# Recognition of a Fur-family regulator by a helical minibinder

The starting design is an 86-residue, three-helix minibinder that has no well-defined position on its target, a ferric uptake regulator of the Fur family from Negativicutes.

Target sequence: MEVLITLTAAELAKLLRDNGCKVTPQRLAVYDMLAHTTEHPTAEMIYNKVKEKYPTMSFATVYKSVEIFSKLHIIQVLNTGEDSFRYDANVMEHPHIRCMKCGKVCDVPHLDAKAIEDKVARDTGFTVQGHQFYFYGLCGDCQTQKN

Starting design: SIDRAALGVSPEVARRLKRLLDVLARYLARARRAGRDESREVMAVTRYYFQLKRLYENPDKFAKDPAFYRAFLRRNLRGLRRVLAQ

A model of the two together, with the target as the first chain:
């Protein structure tokens, strides 16, 4: 049995209709790009990619689409400390890491923050209600790159 | 409901942000009517508008990390001022 992380086009179309949202090829294409990428694109990256197939795609349409998807809880909006938000169709909470050289953003799988939260609570006497991890470093490609 | 001041954004900052968003919405509507909605300037304003709008509409995010979101707000306002001062 496989865990369904993202929606098919048919499932998305039904969800949009059920919530009073227009179903357009452009909007479906924005979600499809997000559902099939392992990158965590900015709105500009989404726009540039989808515009290849849909030249009439507007930048505002990309933003309106991701706003709707976020409100419907089928994408996650990521605040990585950068100038632009990034987006992820995998809505399970998990930390991310950014390459300081090339800007690549990857998932940090299998991170158990419970022990860290417990230590913070012990050391400060606070009840810990949440956290955000923002990791930074060099990706494998950038580590092997010599000058 | 949660007070925006308790989330690390003063009521004055929230009111000013709302007024700015209204101004930007009108700017973007005018640019679309003029057929300019794909220019670099308009795309930059579109980015700042939607990012600031999300910050304004999601006070729960401010509650989790007020310092981070205040810094993000400042960066967006600085970038927006730069674009509009051309």
């Amino acid at each position: 049995m496989e865990v369904l992380i993202t929606l098919t086009a048919a499932e998305l179309a039904k969800l949009l209709r059920d919530n009073g949202c227009k179903v357009t090829p452009q909007r479906l294409a924005v979600y499809d790009m997000l559902a099939h990428t392992t990158e965590h694109p900015t709105a500009e990256m989404i726009y540039n990619k989808v515009k290849e197939k849909y030249p009439t795609m507007s930048f505002a349409t990309v933003y309106k689409s991701v706003e709707i998807f976020s409100k419907l809880h089928i994408i996650q909006v990521l605040n990585t400390g950068e100038d632009s938000f990034r987006y992820d169709a995998n809505v399970m909470e998990h930390p991310h890491i950014r390459c300081m050289k090339c800007g690549k953003v990857c998932d940090v799988p299998h991170l158990d923050a419970k022990a860290i939260e417990d230590k913070v609570a012990r050391d400060t006497g606070f009840t810990v209600q949440g956290h955000q991890f923002y990791f930074y470093g060099l990706c494998g490609d950038c580590q092997t790159q010599k000058n | 409901s949660i007070d925006r001041a308790a989330l690390g954004v003063s009521p004055e900052v929230a009111r000013r942000l709302k007024r700015l968003l209204d101004v930007l919405a009108r700017y973007l509507a005018r640019a679309r009517r003029a057929g300019r909605d794909e220019s670099r300037e308009v795309m930059a304003v579109t980015r700042y508008y939607f990012q600031l709008k999300r910050l304004y509409e999601n006070p729960d995010k401010f509650a989790k990390d007020p310092a981070f979101y205040r810094a993000f707000l400042r960066r967006n306002l600085r970038g927006l001022r730069r674009v509009l001062a051309q």

All structures and binding effects described here come from a prediction model, not from experiments. Each round alters the parent, meaning the best design so far, which stays in place unless a variant surpasses it. Residues belong to the binder unless identified as the target's.

## Round 1: M43F and F72L

Combining M43F in helix 2 with F72L in helix 3 leaves predicted binding about the same. Neither parent nor variant is placed reliably on the target, so there are no contacts to compare.

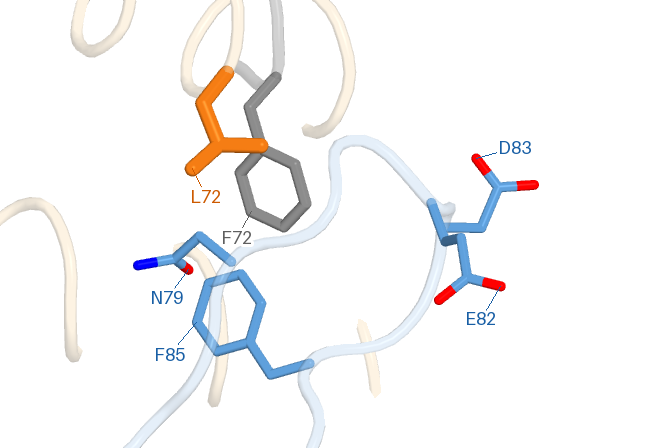
F72L near target N79, E82, D83 and F85, with the old side chain gray, the new one orange and target residues blue. Throughout, dashed lines are the polar contacts of just the one model drawn; only those that persist from model to model count as bonds in the text.

## Round 2: M43W and R54F

With M43W and R54F, both in helix 2, the design underperforms in silico. Its placement remains uncertain, so contacts cannot explain the decline.

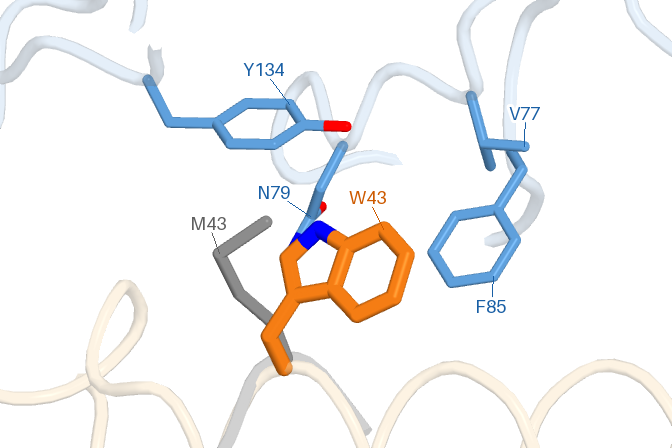
M43W near target V77, N79, F85 and Y134, with the old binder laid onto the new pose.

## Round 3: R54Y

R54Y alone is expected to help. The binder now takes a defined position, with Y54 resting against target V77 and F85. An aromatic ring plausibly suits this nonpolar patch better than a charged arginine does. The change is carried forward.

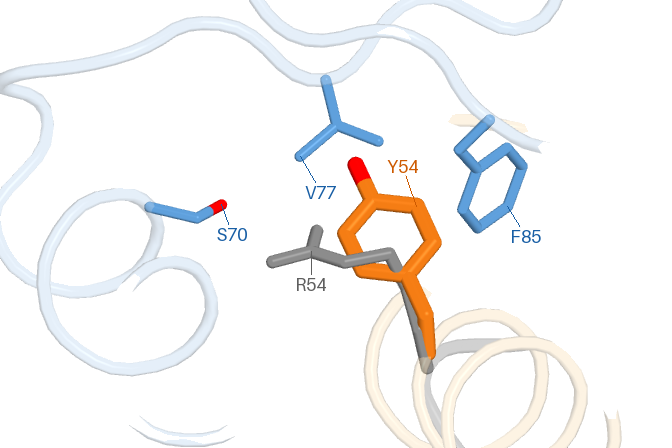
R54Y beside target S70, V77 and F85.

## Round 4: F62Y and K64G

When F62Y and K64G enter the loop before helix 3, predicted binding is much stronger. F62 has no consistent partner, whereas Y62, with its added hydroxyl, lies against target N79 and hydrogen-bonds to it. Position 64 makes no lasting contact in either form, although glycine may help the loop turn. Their contributions cannot be separated, and both join the parent.

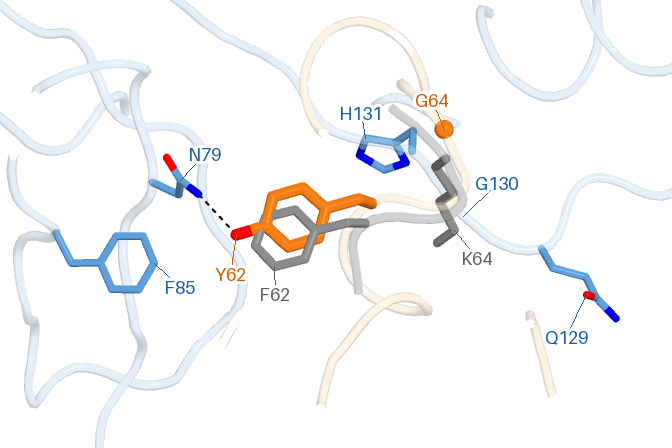
F62Y and K64G with target N79, F85, Q129, G130 and H131.

## Round 5: Q51W

Q51W, in helix 2, makes the design far less likely to bind, by the model. Q51 hydrogen-bonds to the backbone of target D83 and F85 while fitting against target S84 and F85. With tryptophan, the binder loses its defined position, probably because the bulky ring cannot reproduce the amide's close polar fit.

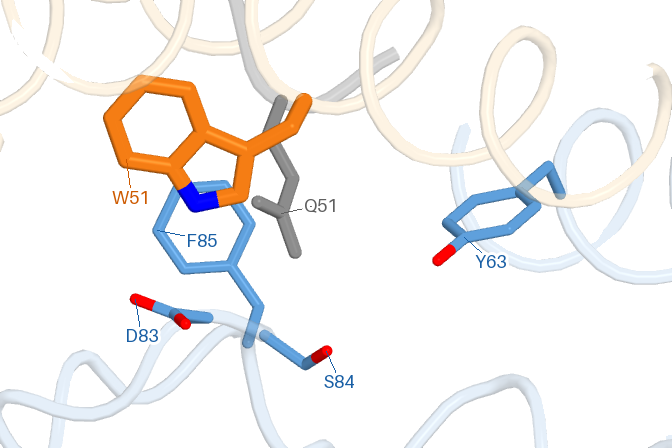
Q51W beside target Y63, D83, S84 and F85.

## Round 6: M43I and R75D

The pair M43I and R75D is expected to hurt badly. M43 touches target Y47 and F59, but I43 reaches only the latter. In helix 3, D75 gives up the arginine's salt bridge to target D83 and its hydrogen bonds to the backbone of target G81 and E82. The binder shifts, and T46 leaves target F59. An acid facing this acidic loop is a likely liability, though either change may contribute.

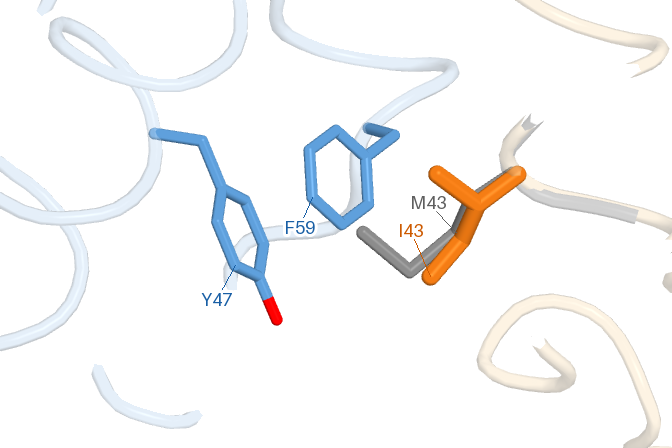
M43I beside target Y47 and F59.

## Round 7: Q51F and D65P

With Q51F and D65P, the modelled interface deteriorates sharply. The parent uses Q51 to grip the target backbone and loop residue D65 to touch target Y134, while the variant has no dependable placement. Phenylalanine cannot replace the amide's hydrogen bonds, and proline may also constrain the loop.

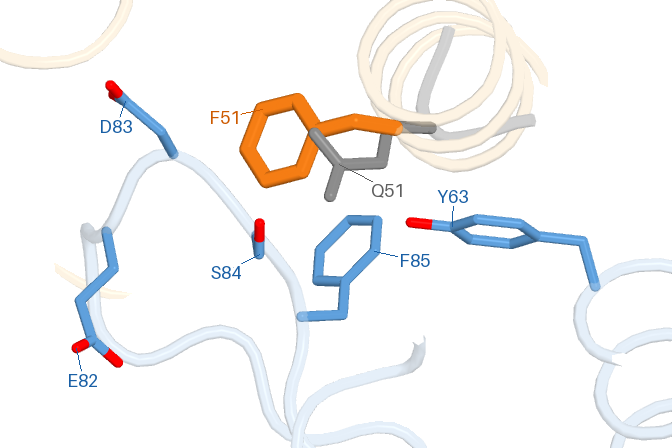
Q51F among target Y63, E82, D83, S84 and F85.

## Round 8: Q51H

Predicted binding is weaker with Q51H. Histidine preserves the packing against target S84 and F85 and the bond to the backbone of target D83, but loses the bond to target F85. Glutamine's amide can donate and accept hydrogen bonds at once, in a geometry that histidine apparently cannot match.

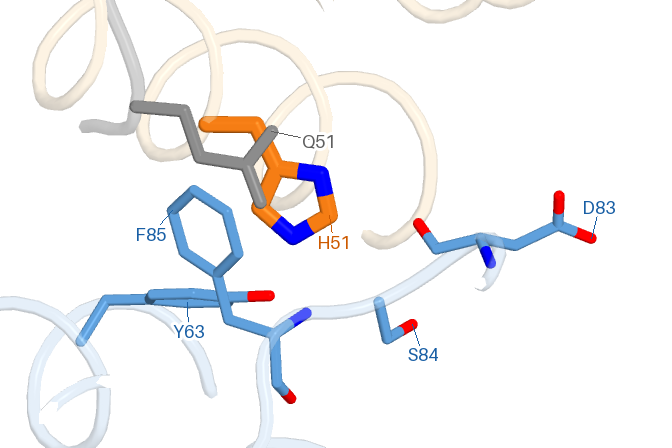
Q51H with target Y63, D83, S84 and F85.

## Round 9: R75V

R75V underperforms the parent in silico. Valine only grazes target D83, losing the arginine's salt bridge and backbone hydrogen bonds. R47 gains a salt bridge to that same aspartate, and Y48 gains a hydrogen bond and packing there, but these seem insufficient compensation.

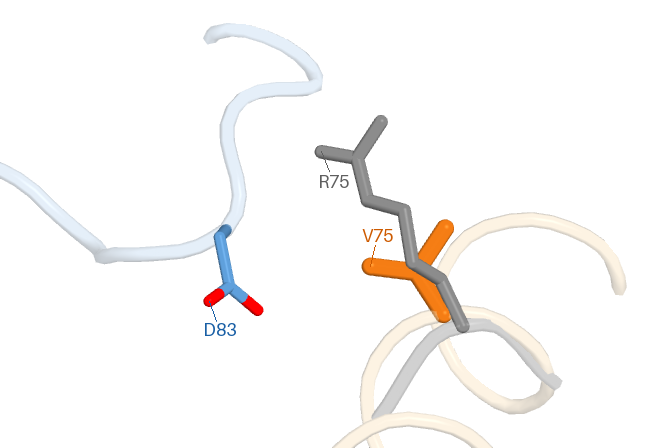
R75V near target D83, with the old binder laid onto the new pose.

## Round 10: F50N and K53Q

Together, F50N and K53Q in helix 2 make predicted binding much weaker. In the parent, F50 lies against target Y63, K64 and E67, and K53 forms a salt bridge with target E67, though near the like charge of target K71. The variant cannot be placed reliably. Losing the ring, the charge or both may release this target helix.

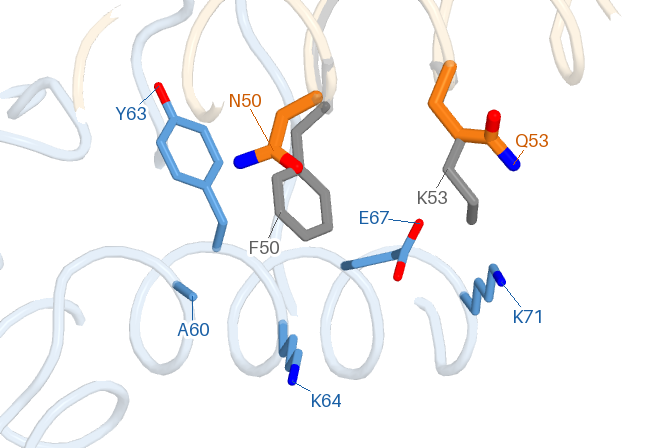
F50N and K53Q near target Y63, K64, E67 and K71, with the variant laid onto the earlier design's pose.

## Round 11: Y54W

Y54W is expected to hurt. Tryptophan retains the contacts with target V77 and F85 and adds target S70, while T46 gains target A60. The contacts do not explain the decline, but they show that touching more residues need not improve a design.

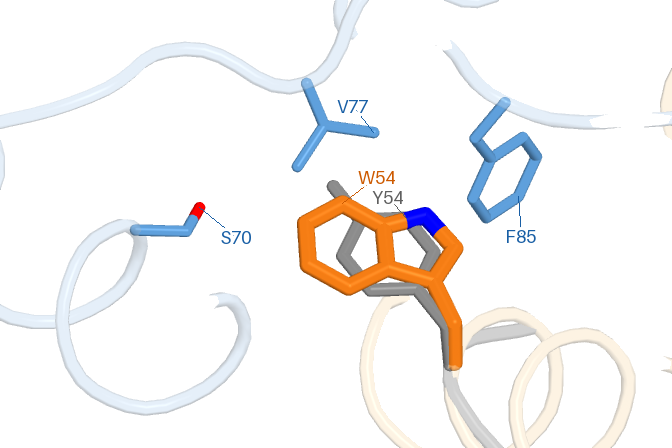
Y54W near target S70, V77 and F85, with the old binder laid onto the new pose.

## Round 12: F72S

With F72S, the modelled interface improves greatly. A ring lying against target N79 and F85 gives way to a small hydroxyl group that hydrogen-bonds to target N79. Target D83 also switches partners, losing its salt bridge with R75, forming one with R47, and gaining a hydrogen bond and packing from Y48.

A small polar residue may let the binder settle better around this target loop. R47 and Y48 make the same gains in round 9, so their contacts alone are unlikely to account for the result. F72S is carried forward.

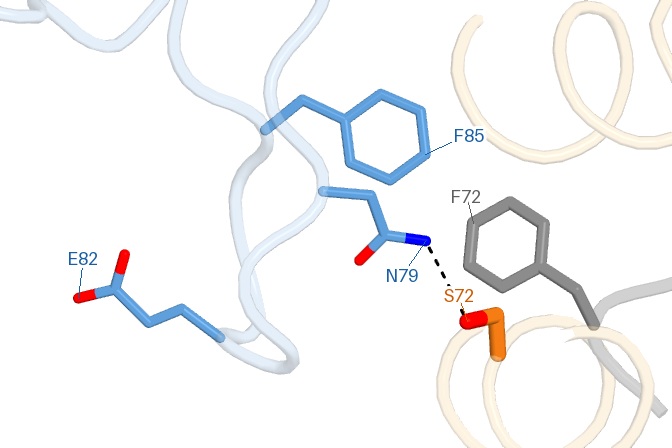
F72S beside target N79, E82 and F85.

## Round 13: F50Y

F50Y makes little difference to predicted binding, and the parent keeps F50. Either ring lies against target Y63, with tyrosine exchanging a contact with target K64 for one with target E67. The shared aromatic packing appears to be what matters.

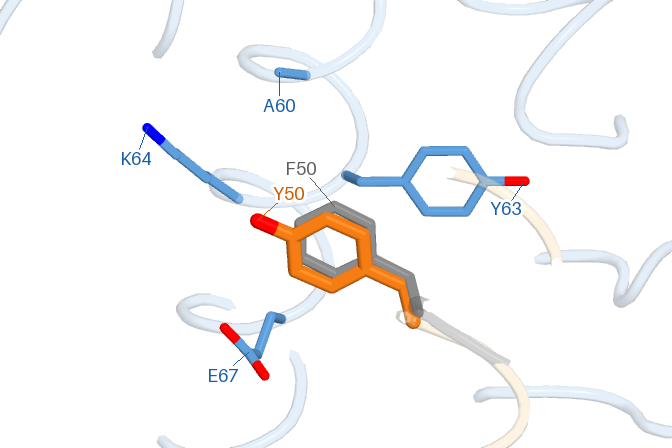
F50Y among target A60, Y63, K64 and E67.

## Round 14: Q51M and K53D

A variant carrying Q51M and K53D is much less likely to bind, by the model. Methionine fits against target D83, S84 and F85 without glutamine's hydrogen bonds, and D53 puts a like charge beside target E67 in place of a salt bridge. At target D83, Y48 lets go and R47 trades its salt bridge for a backbone hydrogen bond. Both changes remove polar pairings, so either could be responsible.

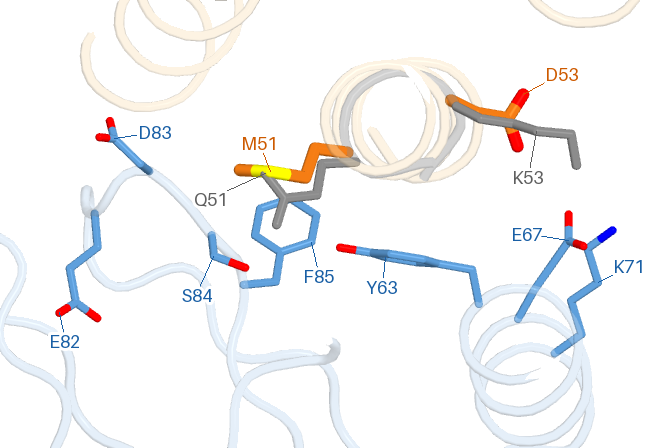
Q51M and K53D with target E67, K71, D83, S84 and F85.

## Round 15: E38L and Y54L

E38L with Y54L underperforms by a wide margin in silico. Loop residue E38 hydrogen-bonds to target Y47, whereas L38 only brushes target Y47 and F59. L54 still meets target V77 and F85, and R47 gains a hydrogen bond to target S84. The cost may lie in the missing bond at 38, the missing ring at 54, or both.

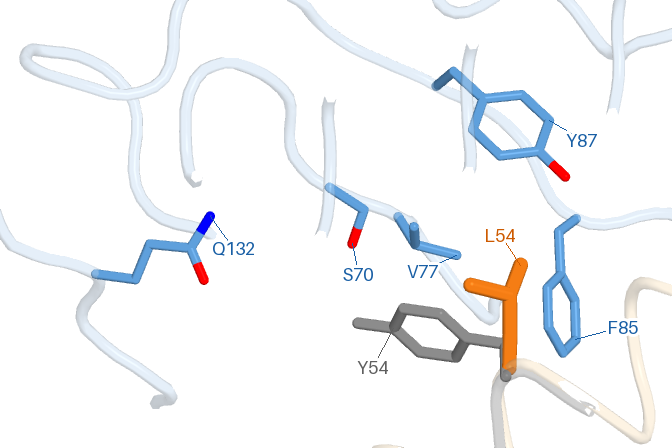
Y54L near target S70, V77, F85, Y87 and Q132.

## Round 16: R47Y

After R47Y in helix 2, the modelled interface deteriorates severely. Arginine lies against target Y63 and S84 and pairs with target D83. Tyrosine keeps the packing on target S84 and hydrogen-bonds to it and to the loop backbone, but the salt bridge disappears. Y48 also loses target D83, and Q51 loses target S84.

New contacts elsewhere, including a salt bridge from E57 to target K71, apparently cannot replace this network around the target's acidic loop.

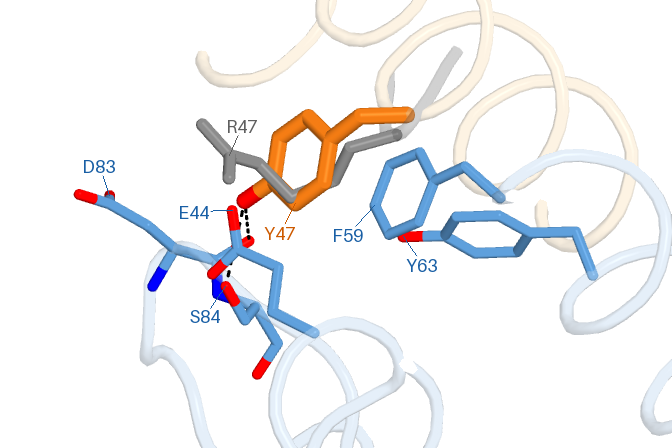
R47Y among target E44, F59, Y63, D83 and S84.

## Round 17: K61V and F68W

K61V and F68W together perform about as well as the parent in silico and are not retained. Loop residue K61 hydrogen-bonds to target Q132 and rests on target Y134, while valine only skims the latter. In helix 3, W68 adds target T80 to the existing contacts with target N79, G81 and R98, and T46 and F50 both gain target A60. Gains may offset losses, or neither change may matter much.

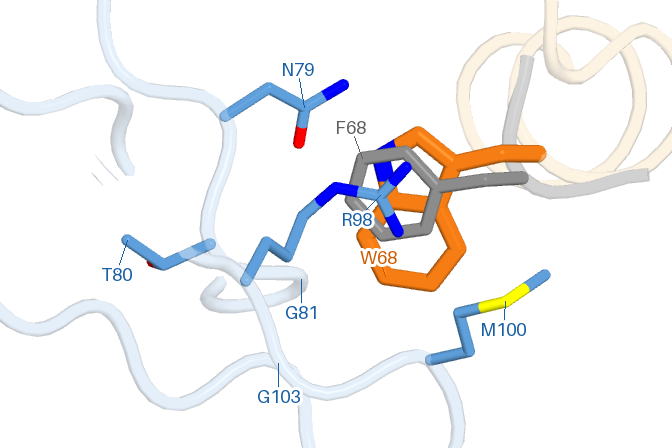
F68W beside target N79, T80, G81 and R98.

## Round 18: E38N

E38N is expected neither to help nor to hurt, so E38 stays. Asparagine keeps the hydrogen bond to target Y47, adds others to the backbone of target M57 and F59, and touches target S58. T46 also reaches target A60. Why these additions bring no clear benefit is not evident from the contacts.

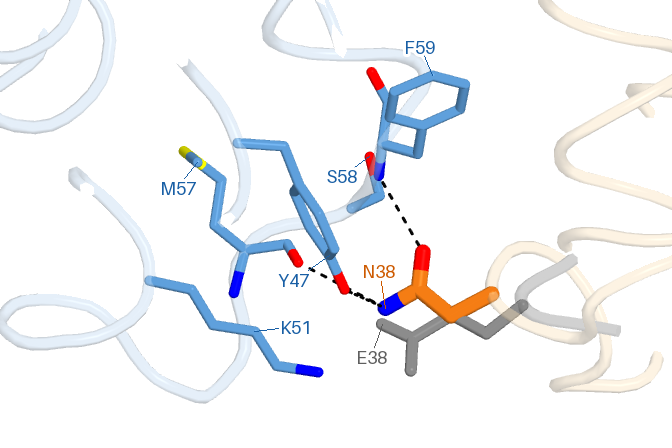
E38N among target Y47, K51, M57, S58 and F59.

## Round 19: R75A

Predicted binding is essentially unchanged by R75A, which is not adopted. In this parent, R75 touches target G81 and bonds to its backbone, while alanine has no consistent partner. The contrast with rounds 6 and 9 may arise because R47 now supplies the salt bridge to target D83, leaving R75 less to contribute.

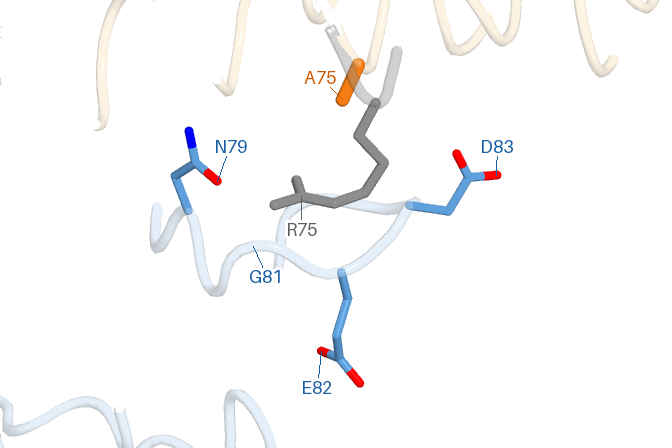
R75A near target N79, G81, E82 and D83.

## The resulting design

The best design is the round 12 variant, carrying R54Y, F62Y, K64G and F72S. Its predicted binding is far stronger than that of the starting design, and its interface is modelled with confidence.

Final sequence: SIDRAALGVSPEVARRLKRLLDVLARYLARARRAGRDESREVMAVTRYYFQLKYLYENPDKYAGDPAFYRASLRRNLRGLRRVLAQ

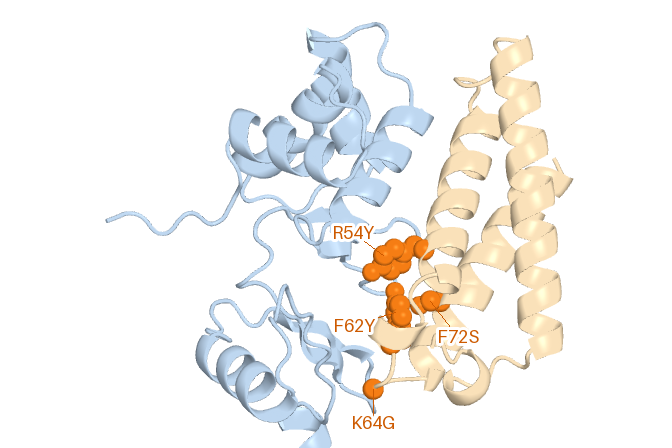
The final complex, with the target pale blue, the binder pale orange and side chains that differ from the start as orange spheres.

## What this target wants from a binder

The predictions favor precise polar contacts between helix 2 and the target's D83–F85 loop. Glutamine at 51 bonds to the backbone and outranks every replacement tried, while arginine at 47 and tyrosine at 48 engage target D83.

Aromatic packing flanks this center, with phenylalanine or tyrosine at 50 against target Y63, and tyrosine at 54 against target V77 and F85. Methionine at 43 covers target Y47 and F59, and lysine at 53 pairs with target E67, although both are tested only in combined changes.

Around target N79, the model prefers hydrogen-bonding groups: a small serine at 72, and tyrosine at 62 in company with glycine at 64. Position 38 accepts glutamate or asparagine as a partner for target Y47, and position 75 tolerates alanine once S72 is present.

The predictions argue against rings or nonpolar side chains at 51, tyrosine at 47, tryptophan at 54 and phenylalanine at 72. Combined changes also caution against acids at 53 or 75, where they face acidic target residues. Overall, the model favors side chains matched to their partners in size, charge and hydrogen bonding over those that simply touch more of the target.